The target is a GIY-YIG domain-containing protein from Bradyrhizobium.

Target sequence: MSNIPLSELVKKPFVPVYCSWTGASGALYQFQLDALGSITYFPMSGVYIFSRDLGGGSHYPVYVGETDSFQRRLTDQLWAHHALDAIRKHGATHINTLSIAGDRAKRLYVETDLRNALNPPCNKQ

Starting minibinder sequence: QERERERERERERERERTARELSPANKSYDEIIELLKRMLILNYRRPAFYSSMSSGQRAELPSLIKINIDALKRMDPNFNLQDVYASIQ

Computed backbone of the complex, before any changes:
Amino acid sequence: MSNIPLSELVKKPFVPVYCSWTGASGALYQFQLDALGSITYFPMSGVYIFSRDLGGGSHYPVYVGETDSFQRRLTDQLWAHHALDAIRKHGATHINTLSIAGDRAKRLYVETDLRNALNPPCNKQ
Amino acid sequence: QERERERERERERERERTARELSPANKSYDEIIELLKRMLILNYRRPAFYSSMSSGQRAELPSLIKINIDALKRMDPNFNLQDVYASIQ
């Protein structure tokens, strides 16, 4: 274990890993990519994607959703997510997040744009 | 014994340095905002080295975050934590 003081750890740079997804509109969205269970989330609103790592930087889209709080949906209530059984059955390994500040209409548009393009298996309703 | 005492003194100096550097005391509003952003990133985005931090270090972050939020609220009655989250994105 390193004895680096907390004041120095706070200063360390953080470089997120990203994954891009294209919507039906042709819009390219850059999501932050995190392994399932590796982080906790801010109480931010936006769109999220459960994905399966295919190797080589490629991901398969398992489920697309939206929330007014990533912290509530993806940290506090992850195990109670209504589609979780199906998501795990399809081998999801990662969560992708795109924060969208502002009203619900904006994040619903992005969610729909991605659902229409990606047709995720766990969004069948 | 002597090495153990020396390590205890070093940890105490580190705690004092951390309290000075990561508290809102003697900092401008903008300095506290930037500090808060860094602590929020560390606590929530958890870069790879987060899991190798001591349990005490990890437990200290929420308290430091709260102290700095409370200071910002006292300095600015219109302070809104959601604006800070949005600026991190």
């Amino acid at each position: 274990m390193s004895n680096i003081p907390l004041s120095e750890l706070v200063k360390k740079p953080f470089v997120p890993v990203y994954c891009s997804w294209t919507g039906a509109s042709g819009a390219l969205y850059q999501f932050q990519l995190d392994a399932l269970g590796s982080i906790t989330y801010f109480p931010m609103s936006g769109v999220y994607i459960f994905s399966r790592d295919l190797g080589g930087g490629s991901h398969y889209p398992v489920y697309v959703g939206e929330t007014d709080s990533f912290q509530r949906r993806l940290t506090d209530q992850l195990w109670a997510h209504h589609a979780l059984d199906a998501i795990r059955k399809h081998g999801a390994t990662h969560i992708n997040t795109l924060s969208i500040a502002g009203d619900r209409a904006k994040r619903l548009y992005v969610e729909t744009d991605l659902r229409n393009a990606l047709n995720p298996p766990c969004n069948k309703q | 014994q002597e090495r153990e005492r020396e390590r205890e003194r070093e940890r105490e100096r580190e705690r004092e340095r951390t309290a000075r550097e990561l508290s809102p005391a003697n900092k401008s509003y903008d300095e506290i905002i930037e500090l808060l952003k860094r602590m929020l990133i560390l606590n929530y985005r958890r870069p790879a080295f987060y899991s190798s931090m001591s349990s005490g270090q990890r437990a200290e972050l929420p308290s430091l975050i709260k102290i700095n939020i409370d200071a910002l609220k006292r300095m600015d009655p219109n302070f809104n934590l959601q604006d800070v989250y949005a600026s991190i994105q």

Every structure and outcome here is computed rather than measured, with each effect coming from a comparison of predicted interfaces.

## Step 1

We begin with Ser54His + Tyr85Glu in the binder. Ser54 sits in a loop with no lasting target contact, while Tyr85, on helix 5, lies against the target's Phe42, Pro43 and Met44.

Predicted binding is weaker, so the starting design remains our baseline, the best design so far. The variant cannot be placed reliably on the target. A charged glutamate probably suits that nonpolar patch poorly, though we cannot separate the two changes.

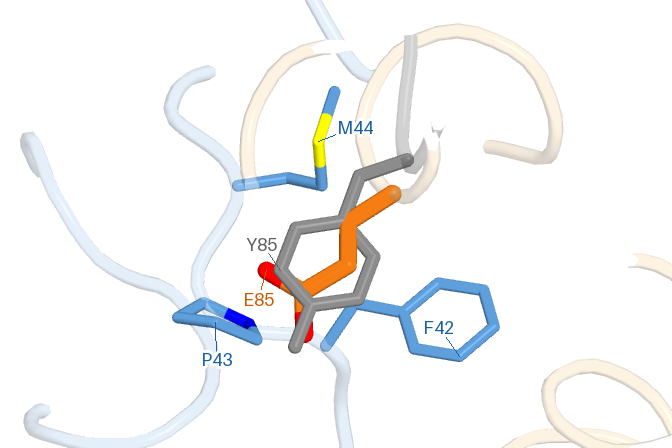
Tyr85Glu, overlaid on the earlier pose near target Phe42, Pro43 and Met44, with the old side chain gray, the new one orange and target residues blue. Each close-up shows one of several predicted models, with close polar atoms joined by dashes; the text follows the consensus of the predictions, so the two can differ.

## Step 2

Next comes Arg38Gly + Ala86Leu. On binder helix 2, Arg38 rests on target Val10; on helix 5, Ala86 just grazes target Met44.

This pair scores above the baseline and takes its place. Gly38 hardly reaches Val10, but Leu86 now sits against Met44. Binder Arg45 gains a hydrogen bond to target Gln32, while some packing on target Leu6 and Leu9 goes. Better hydrophobic cover of Met44 is plausible, although removing the arginine may also help.

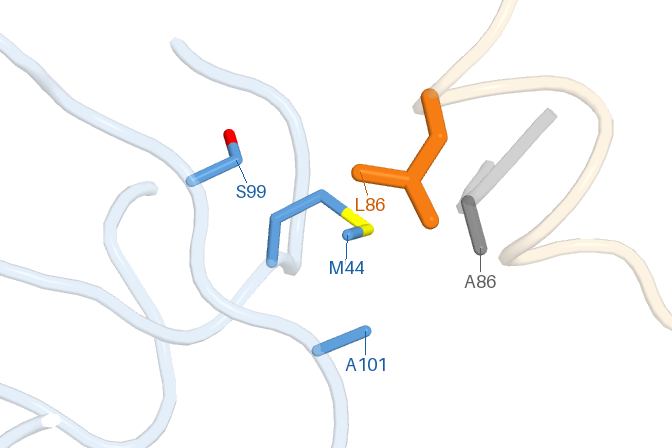
Ala86Leu beside target Met44, Ser99 and Ala101.

## Step 3

Now take Arg45Lys + Ala48Tyr + Phe49Val. Arg45, on helix 2, contacts target Phe14 and Phe42 as well as Gln32. On helix 3, Ala48 has no regular partner and Phe49 leans on target Lys12.

Predicted binding is stronger, and all three changes carry forward. Lys45 keeps both phenylalanines without the Gln32 bond, Tyr48 finds no steady contact, and Val49 brushes target Leu9. Nearby, binder Tyr44 picks up target Tyr41, and binder Arg46 hydrogen-bonds to the backbone of target Pro13. Perhaps this whole segment settles in more comfortably.

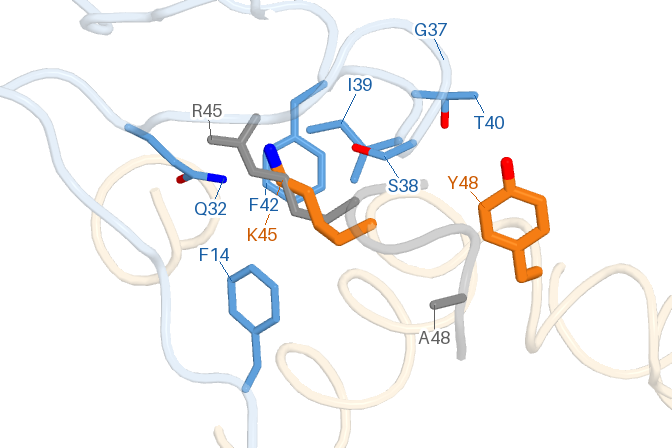
Arg45Lys + Ala48Tyr among target residues including Phe14, Gln32 and Phe42.

## Step 4

Consider Leu22Arg + Arg46Tyr. Leu22, on binder helix 1, nestles against target Leu6, Ser7 and Val10. Arg46, in a loop, makes that bond to target Pro13.

The variant scores far below the baseline. Tyr46 meets target Phe14, but Arg22 holds no contact, and neighboring Glu21 lets go of target Ser7. The likelier culprit is a charge replacing the leucine that covered a largely hydrophobic helix face.

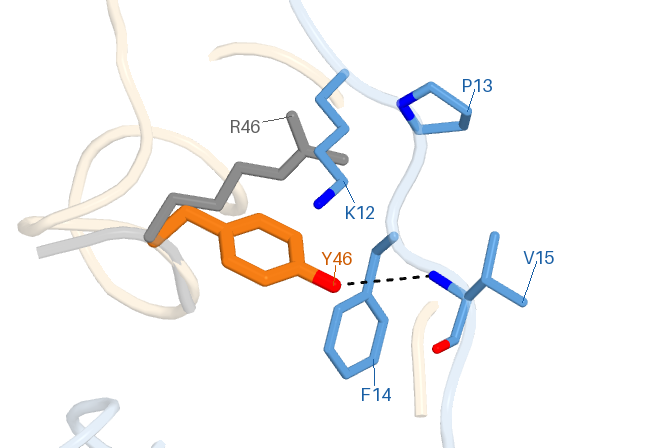
Arg46Tyr with target Lys12, Pro13, Phe14 and Val15.

## Step 5

Here we have Glu16Arg + Lys45Gly + Tyr85Leu. Glu16, on helix 1, has no consistent contact. Lys45 lies across target Phe14 and Phe42, and Tyr85 covers target Phe42 through Met44.

Predicted binding is much weaker, and the baseline stands. No dependable arrangement of the complex emerges. Removing one side chain and shrinking another around target Phe42 could strip away too much packing.

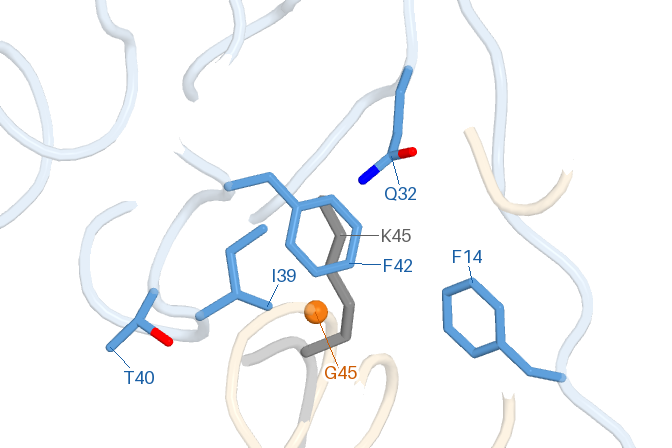
Lys45Gly near target Phe14, Ile39 and Phe42.

## Step 6

The next pair is Arg7Ile + Met39Pro. Arg7, on helix 1, only skims target Met1, while Met39, within helix 2, presses on target Val10.

This one falls far below the baseline, and its position on the target is uncertain. Proline lacks the backbone hydrogen that helical bonding needs, so it may distort a helix that supplies much of the interface.

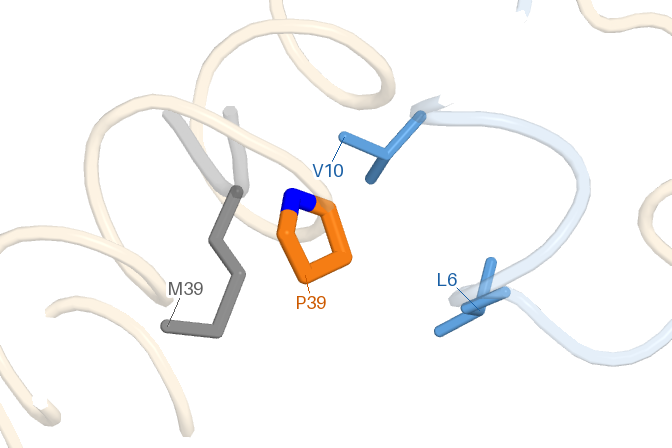
Met39Pro beside target Leu6 and Val10.

## Step 7

We turn to Tyr44Trp + Tyr48Pro. Tyr44, on helix 2, hydrogen-bonds through its backbone to target Thr40 and lies against target Tyr41 and Phe42. Tyr48 has no stable partner.

The result is weaker predicted binding, so neither change stays. Trp44 keeps Phe42 and reaches target Gln71, but loses Tyr41 and the bond to Thr40's backbone. The larger ring may disturb that close pairing, and proline could also strain helix 3.

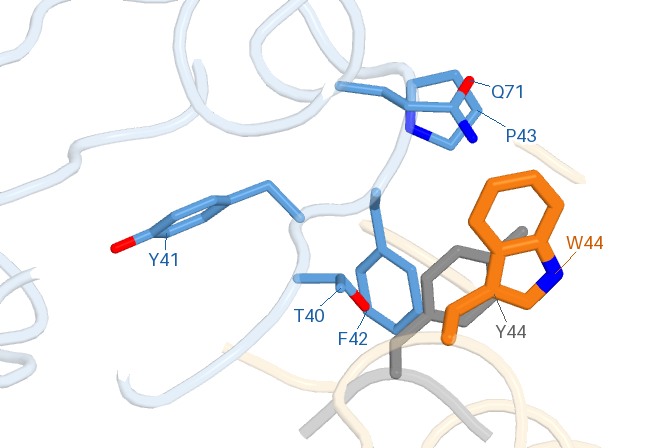
Tyr44Trp with target Thr40 through Pro43 and Gln71.

## Step 8

What about Ile41Val + Met53Ile? Ile41, on helix 2, touches target Phe14, and the loop residue Met53 touches target Leu9.

Predicted binding is essentially unchanged, and we keep the baseline. Val41 still reaches Phe14, Ile53 meets target Asn3 instead, and binder Leu61 gains target Leu6 as binder Leu86 loses target Ser99. These conservative swaps seem to trade contacts about evenly.

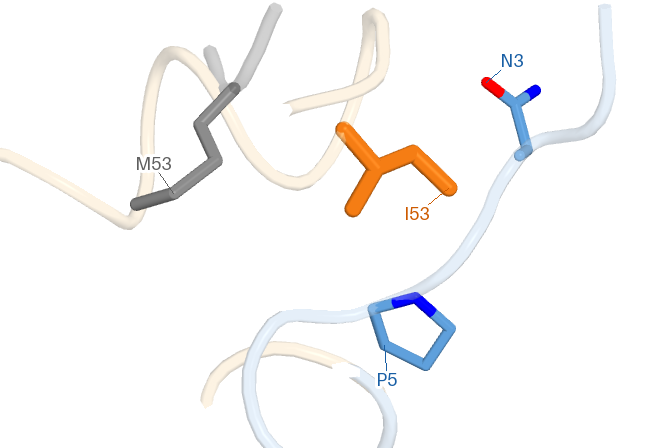
Met53Ile near target Asn3 and Pro5, with the old binder superimposed on the new pose.

## Step 9

Both changes in Arg17Tyr + Leu22Met fall on binder helix 1. Arg17 rests against target Pro5, and Leu22 against target Leu6, Ser7 and Val10.

The pair scores below the baseline and is dropped. Tyr17 keeps Pro5, but Met22 misses Val10, and binder Glu21 loses its hydrogen bond to Ser7. Methionine is hydrophobic too, so leucine's branched shape may be what fits, though Tyr17 could share the blame.

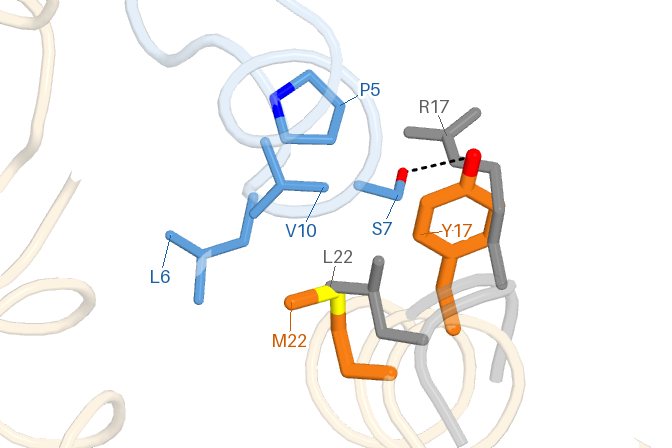
Arg17Tyr + Leu22Met beside target Pro5, Leu6, Ser7 and Val10.

## Step 10

Now we have Leu22Asn + Lys45Glu. Leu22 faces the target helix at Leu6, Ser7 and Val10, while Lys45 spans target Phe14 and Phe42.

Predicted binding weakens sharply, leaving the baseline in place. There is no trustworthy pose to inspect. Both replacements bring polar groups close to the backbone, where the old side chains offered hydrocarbon, so two nonpolar patches may suffer together.

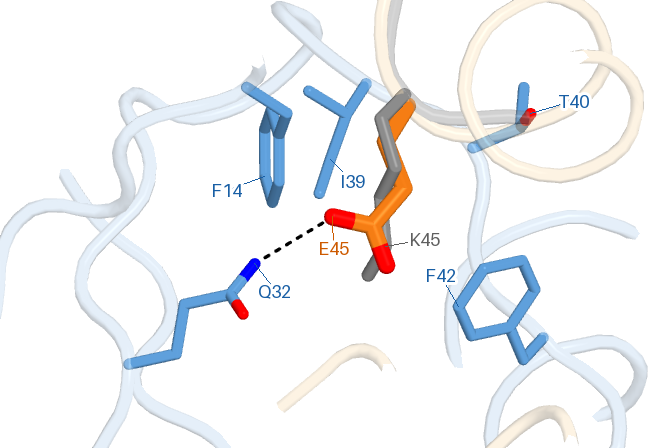
Lys45Glu near target Phe14, Gln32 and Phe42.

## Step 11

Gly38Arg + Arg46Asn restores one binder arginine and removes another. Gly38 makes only glancing contact with target Val10, and Arg46 bonds to the backbone of target Pro13.

We land far below the baseline. Yet Arg38 regains Val10, and Asn46 keeps the bond while adding target Phe14. Those local contacts don't explain the drop. Losses elsewhere might: binder Met39, Tyr44 and Met53 release target Val10, Tyr41 and Leu9, respectively.

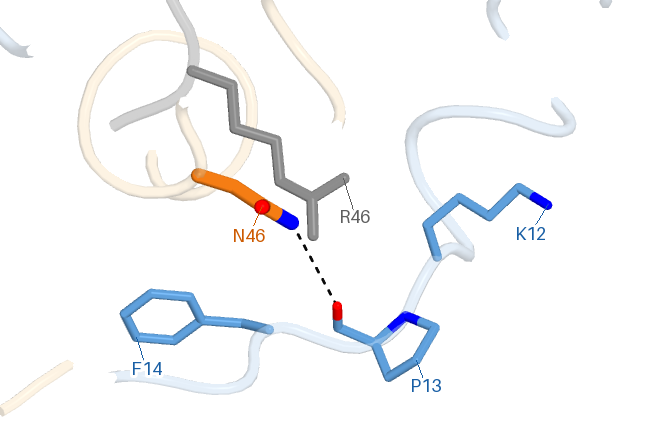
Arg46Asn with target Lys12, Pro13 and Phe14.

## Step 12

Next is Lys45Arg + Ile88Leu. Lys45, from binder helix 2, and Ile88, from helix 5, both contact target Phe14 and Phe42.

Predicted binding comes out weaker, and the baseline holds. Arg45 keeps both rings and adds target Ile39, a hydrogen bond to target Gln32 and a salt bridge to target Asp34. However, Leu88 loses Phe14, and binder Arg46 loses its bond to target Pro13. The added polar contacts apparently fail to repay those losses.

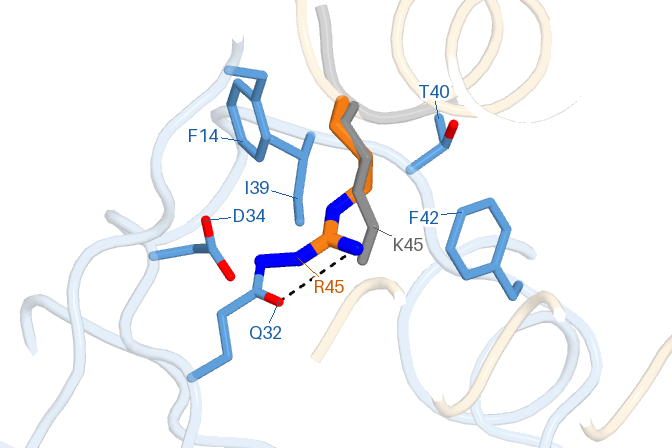
Lys45Arg among target residues including Phe14, Gln32, Asp34 and Phe42.

## Step 13

Take Thr18Ser + Asn43Gln. Thr18, on helix 1, sits against target Leu6, and Asn43, on helix 2, lightly brushes target Thr40.

This variant scores above the baseline and replaces it. Ser18 hydrogen-bonds to the backbone of target Ser7, while Gln43 stays marginal. Binder Arg46 also gains a bond to the backbone of target Lys12. Shedding a methyl group may let the hydroxyl at position 18 find its partner, though that change is never tested alone.

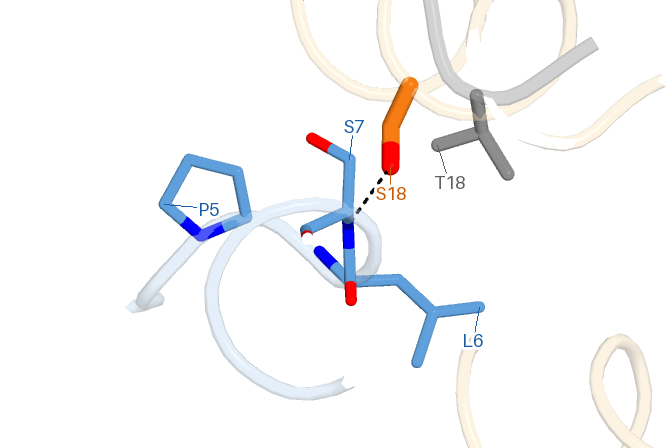
Thr18Ser beside target Pro5, Leu6 and Ser7.

## Step 14

We move to Glu21Ser + Leu40Trp. Glu21, on helix 1, touches and hydrogen-bonds to target Ser7 and forms a salt bridge with target Lys11. Leu40, on helix 2, adjoins target Phe42.

Much weaker predicted binding rules this pair out, and the binder finds no convincing placement. Serine cannot supply the salt bridge, and tryptophan may crowd Phe42; either could be responsible.

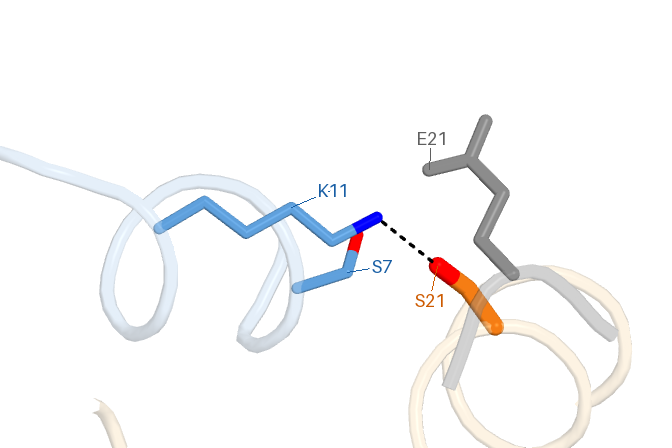
Glu21Ser with target Ser7 and Lys11.

## Step 15

Met39Arg + Leu42Ile alters binder helix 2, where Met39 meets target Val10 and Leu42 meets target Leu9.

The design scores far below the baseline, with no reliable bound arrangement. Arginine brings charge to a hydrophobic spot, and isoleucine branches nearer the backbone than leucine, so both may spoil the fit between the helices.

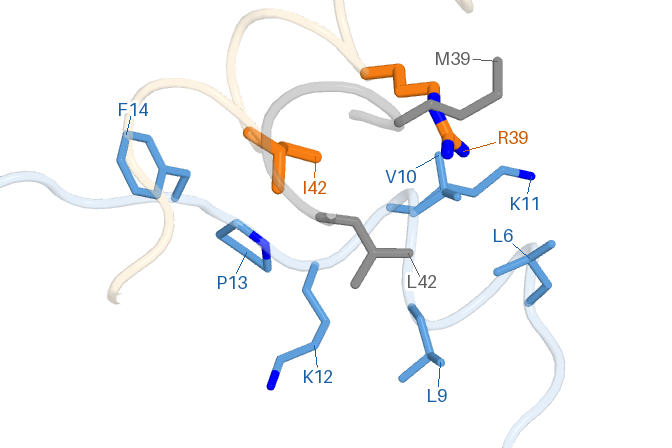
Met39Arg + Leu42Ile, overlaid on the earlier pose, near target Leu6 and Leu9 through Phe14.

## Step 16

Now consider Ser18Leu + Pro47Arg. Ser18 bonds to the backbone of target Ser7, and Pro47, on helix 3, tucks against target Ser38 and Ile39.

Predicted binding is far weaker, so the baseline stays. The binder shifts, leaving Leu18 just grazing target Leu6 and Arg47 skimming target Ile39 and Thr40. Binder Arg46 loses its bonds to the target backbone. Both sites probably lack room for larger side chains.

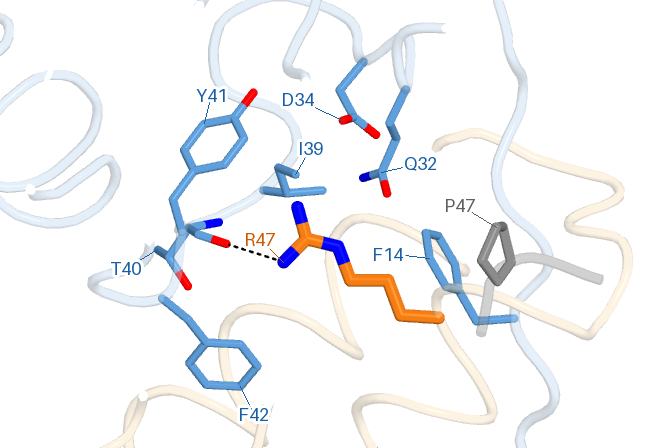
Pro47Arg near target Phe14 and Ile39 through Phe42, with the old binder superimposed on the new pose.

## Step 17

Here the changes are Arg46Tyr + Pro62Asp. Arg46 bonds to the backbone of target Lys12 and Pro13 and touches target Phe14, with its positive charge near that of Lys12. Pro62, on helix 4, has no persistent contact.

Predicted binding is stronger, giving us a new baseline. Tyr46 lies against Lys12 and Pro13 and keeps the Pro13 bond, while Asp62 finds no partner. Relief of charge repulsion is a reasonable explanation. The same tyrosine appears in step 4, which points further toward Leu22Arg as the trouble there, although the backgrounds differ.

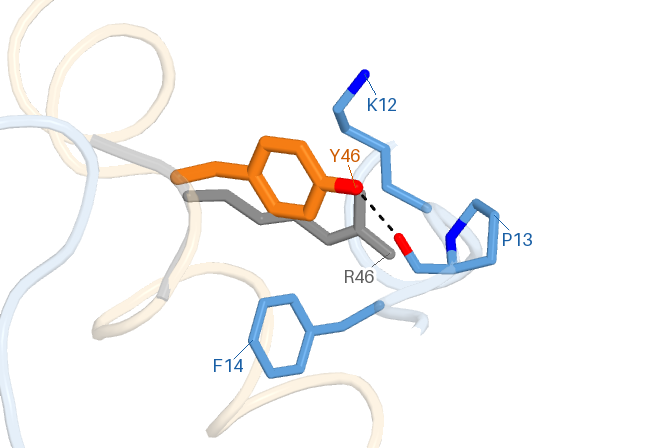
Arg46Tyr with target Lys12, Pro13 and Phe14.

## What the predictions favor

That baseline is our best design, and it scores far above the start. It carries Thr18Ser + Arg38Gly + Asn43Gln + Arg45Lys + Arg46Tyr + Ala48Tyr + Phe49Val + Pro62Asp + Ala86Leu, and its interface is confidently predicted.

Final sequence: QERERERERERERERERSARELSPANKSYDEIIELLKGMLILQYKYPYVYSSMSSGQRAELDSLIKINIDALKRMDPNFNLQDVYLSIQ

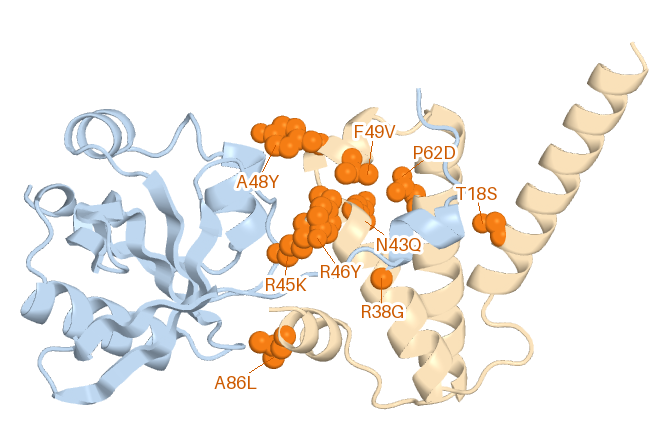
The whole final complex, with the target pale blue, the binder pale orange and side chains that differ from the start as orange spheres.

So what does this target want? Because the changes come in groups, each preference is an inference. The predictions favor hydrophobic cover of the target helix at Leu6, Leu9 and Val10, notably by binder Leu22 and Leu42. They also favor surrounding target Phe14, Phe42 and Met44 with the binder's aliphatic Leu40, Ile41, Leu86 and Ile88, its aromatic Tyr44 and Tyr85, and the long stem of Lys45.

Around that packing, they favor a small hydroxyl at binder position 18, an acid at 21 facing target Lys11, and backbone pairing between binder Tyr44 and target Thr40. An uncharged tyrosine suits binder position 46 beside target Lys12, followed by a compact proline at 47.

The predictions argue against polar or charged replacements at binder positions 22, 39 and 85, glycine or an acid at 45, extra bulk at 18, 40, 44 and 47, and proline inside helix 2.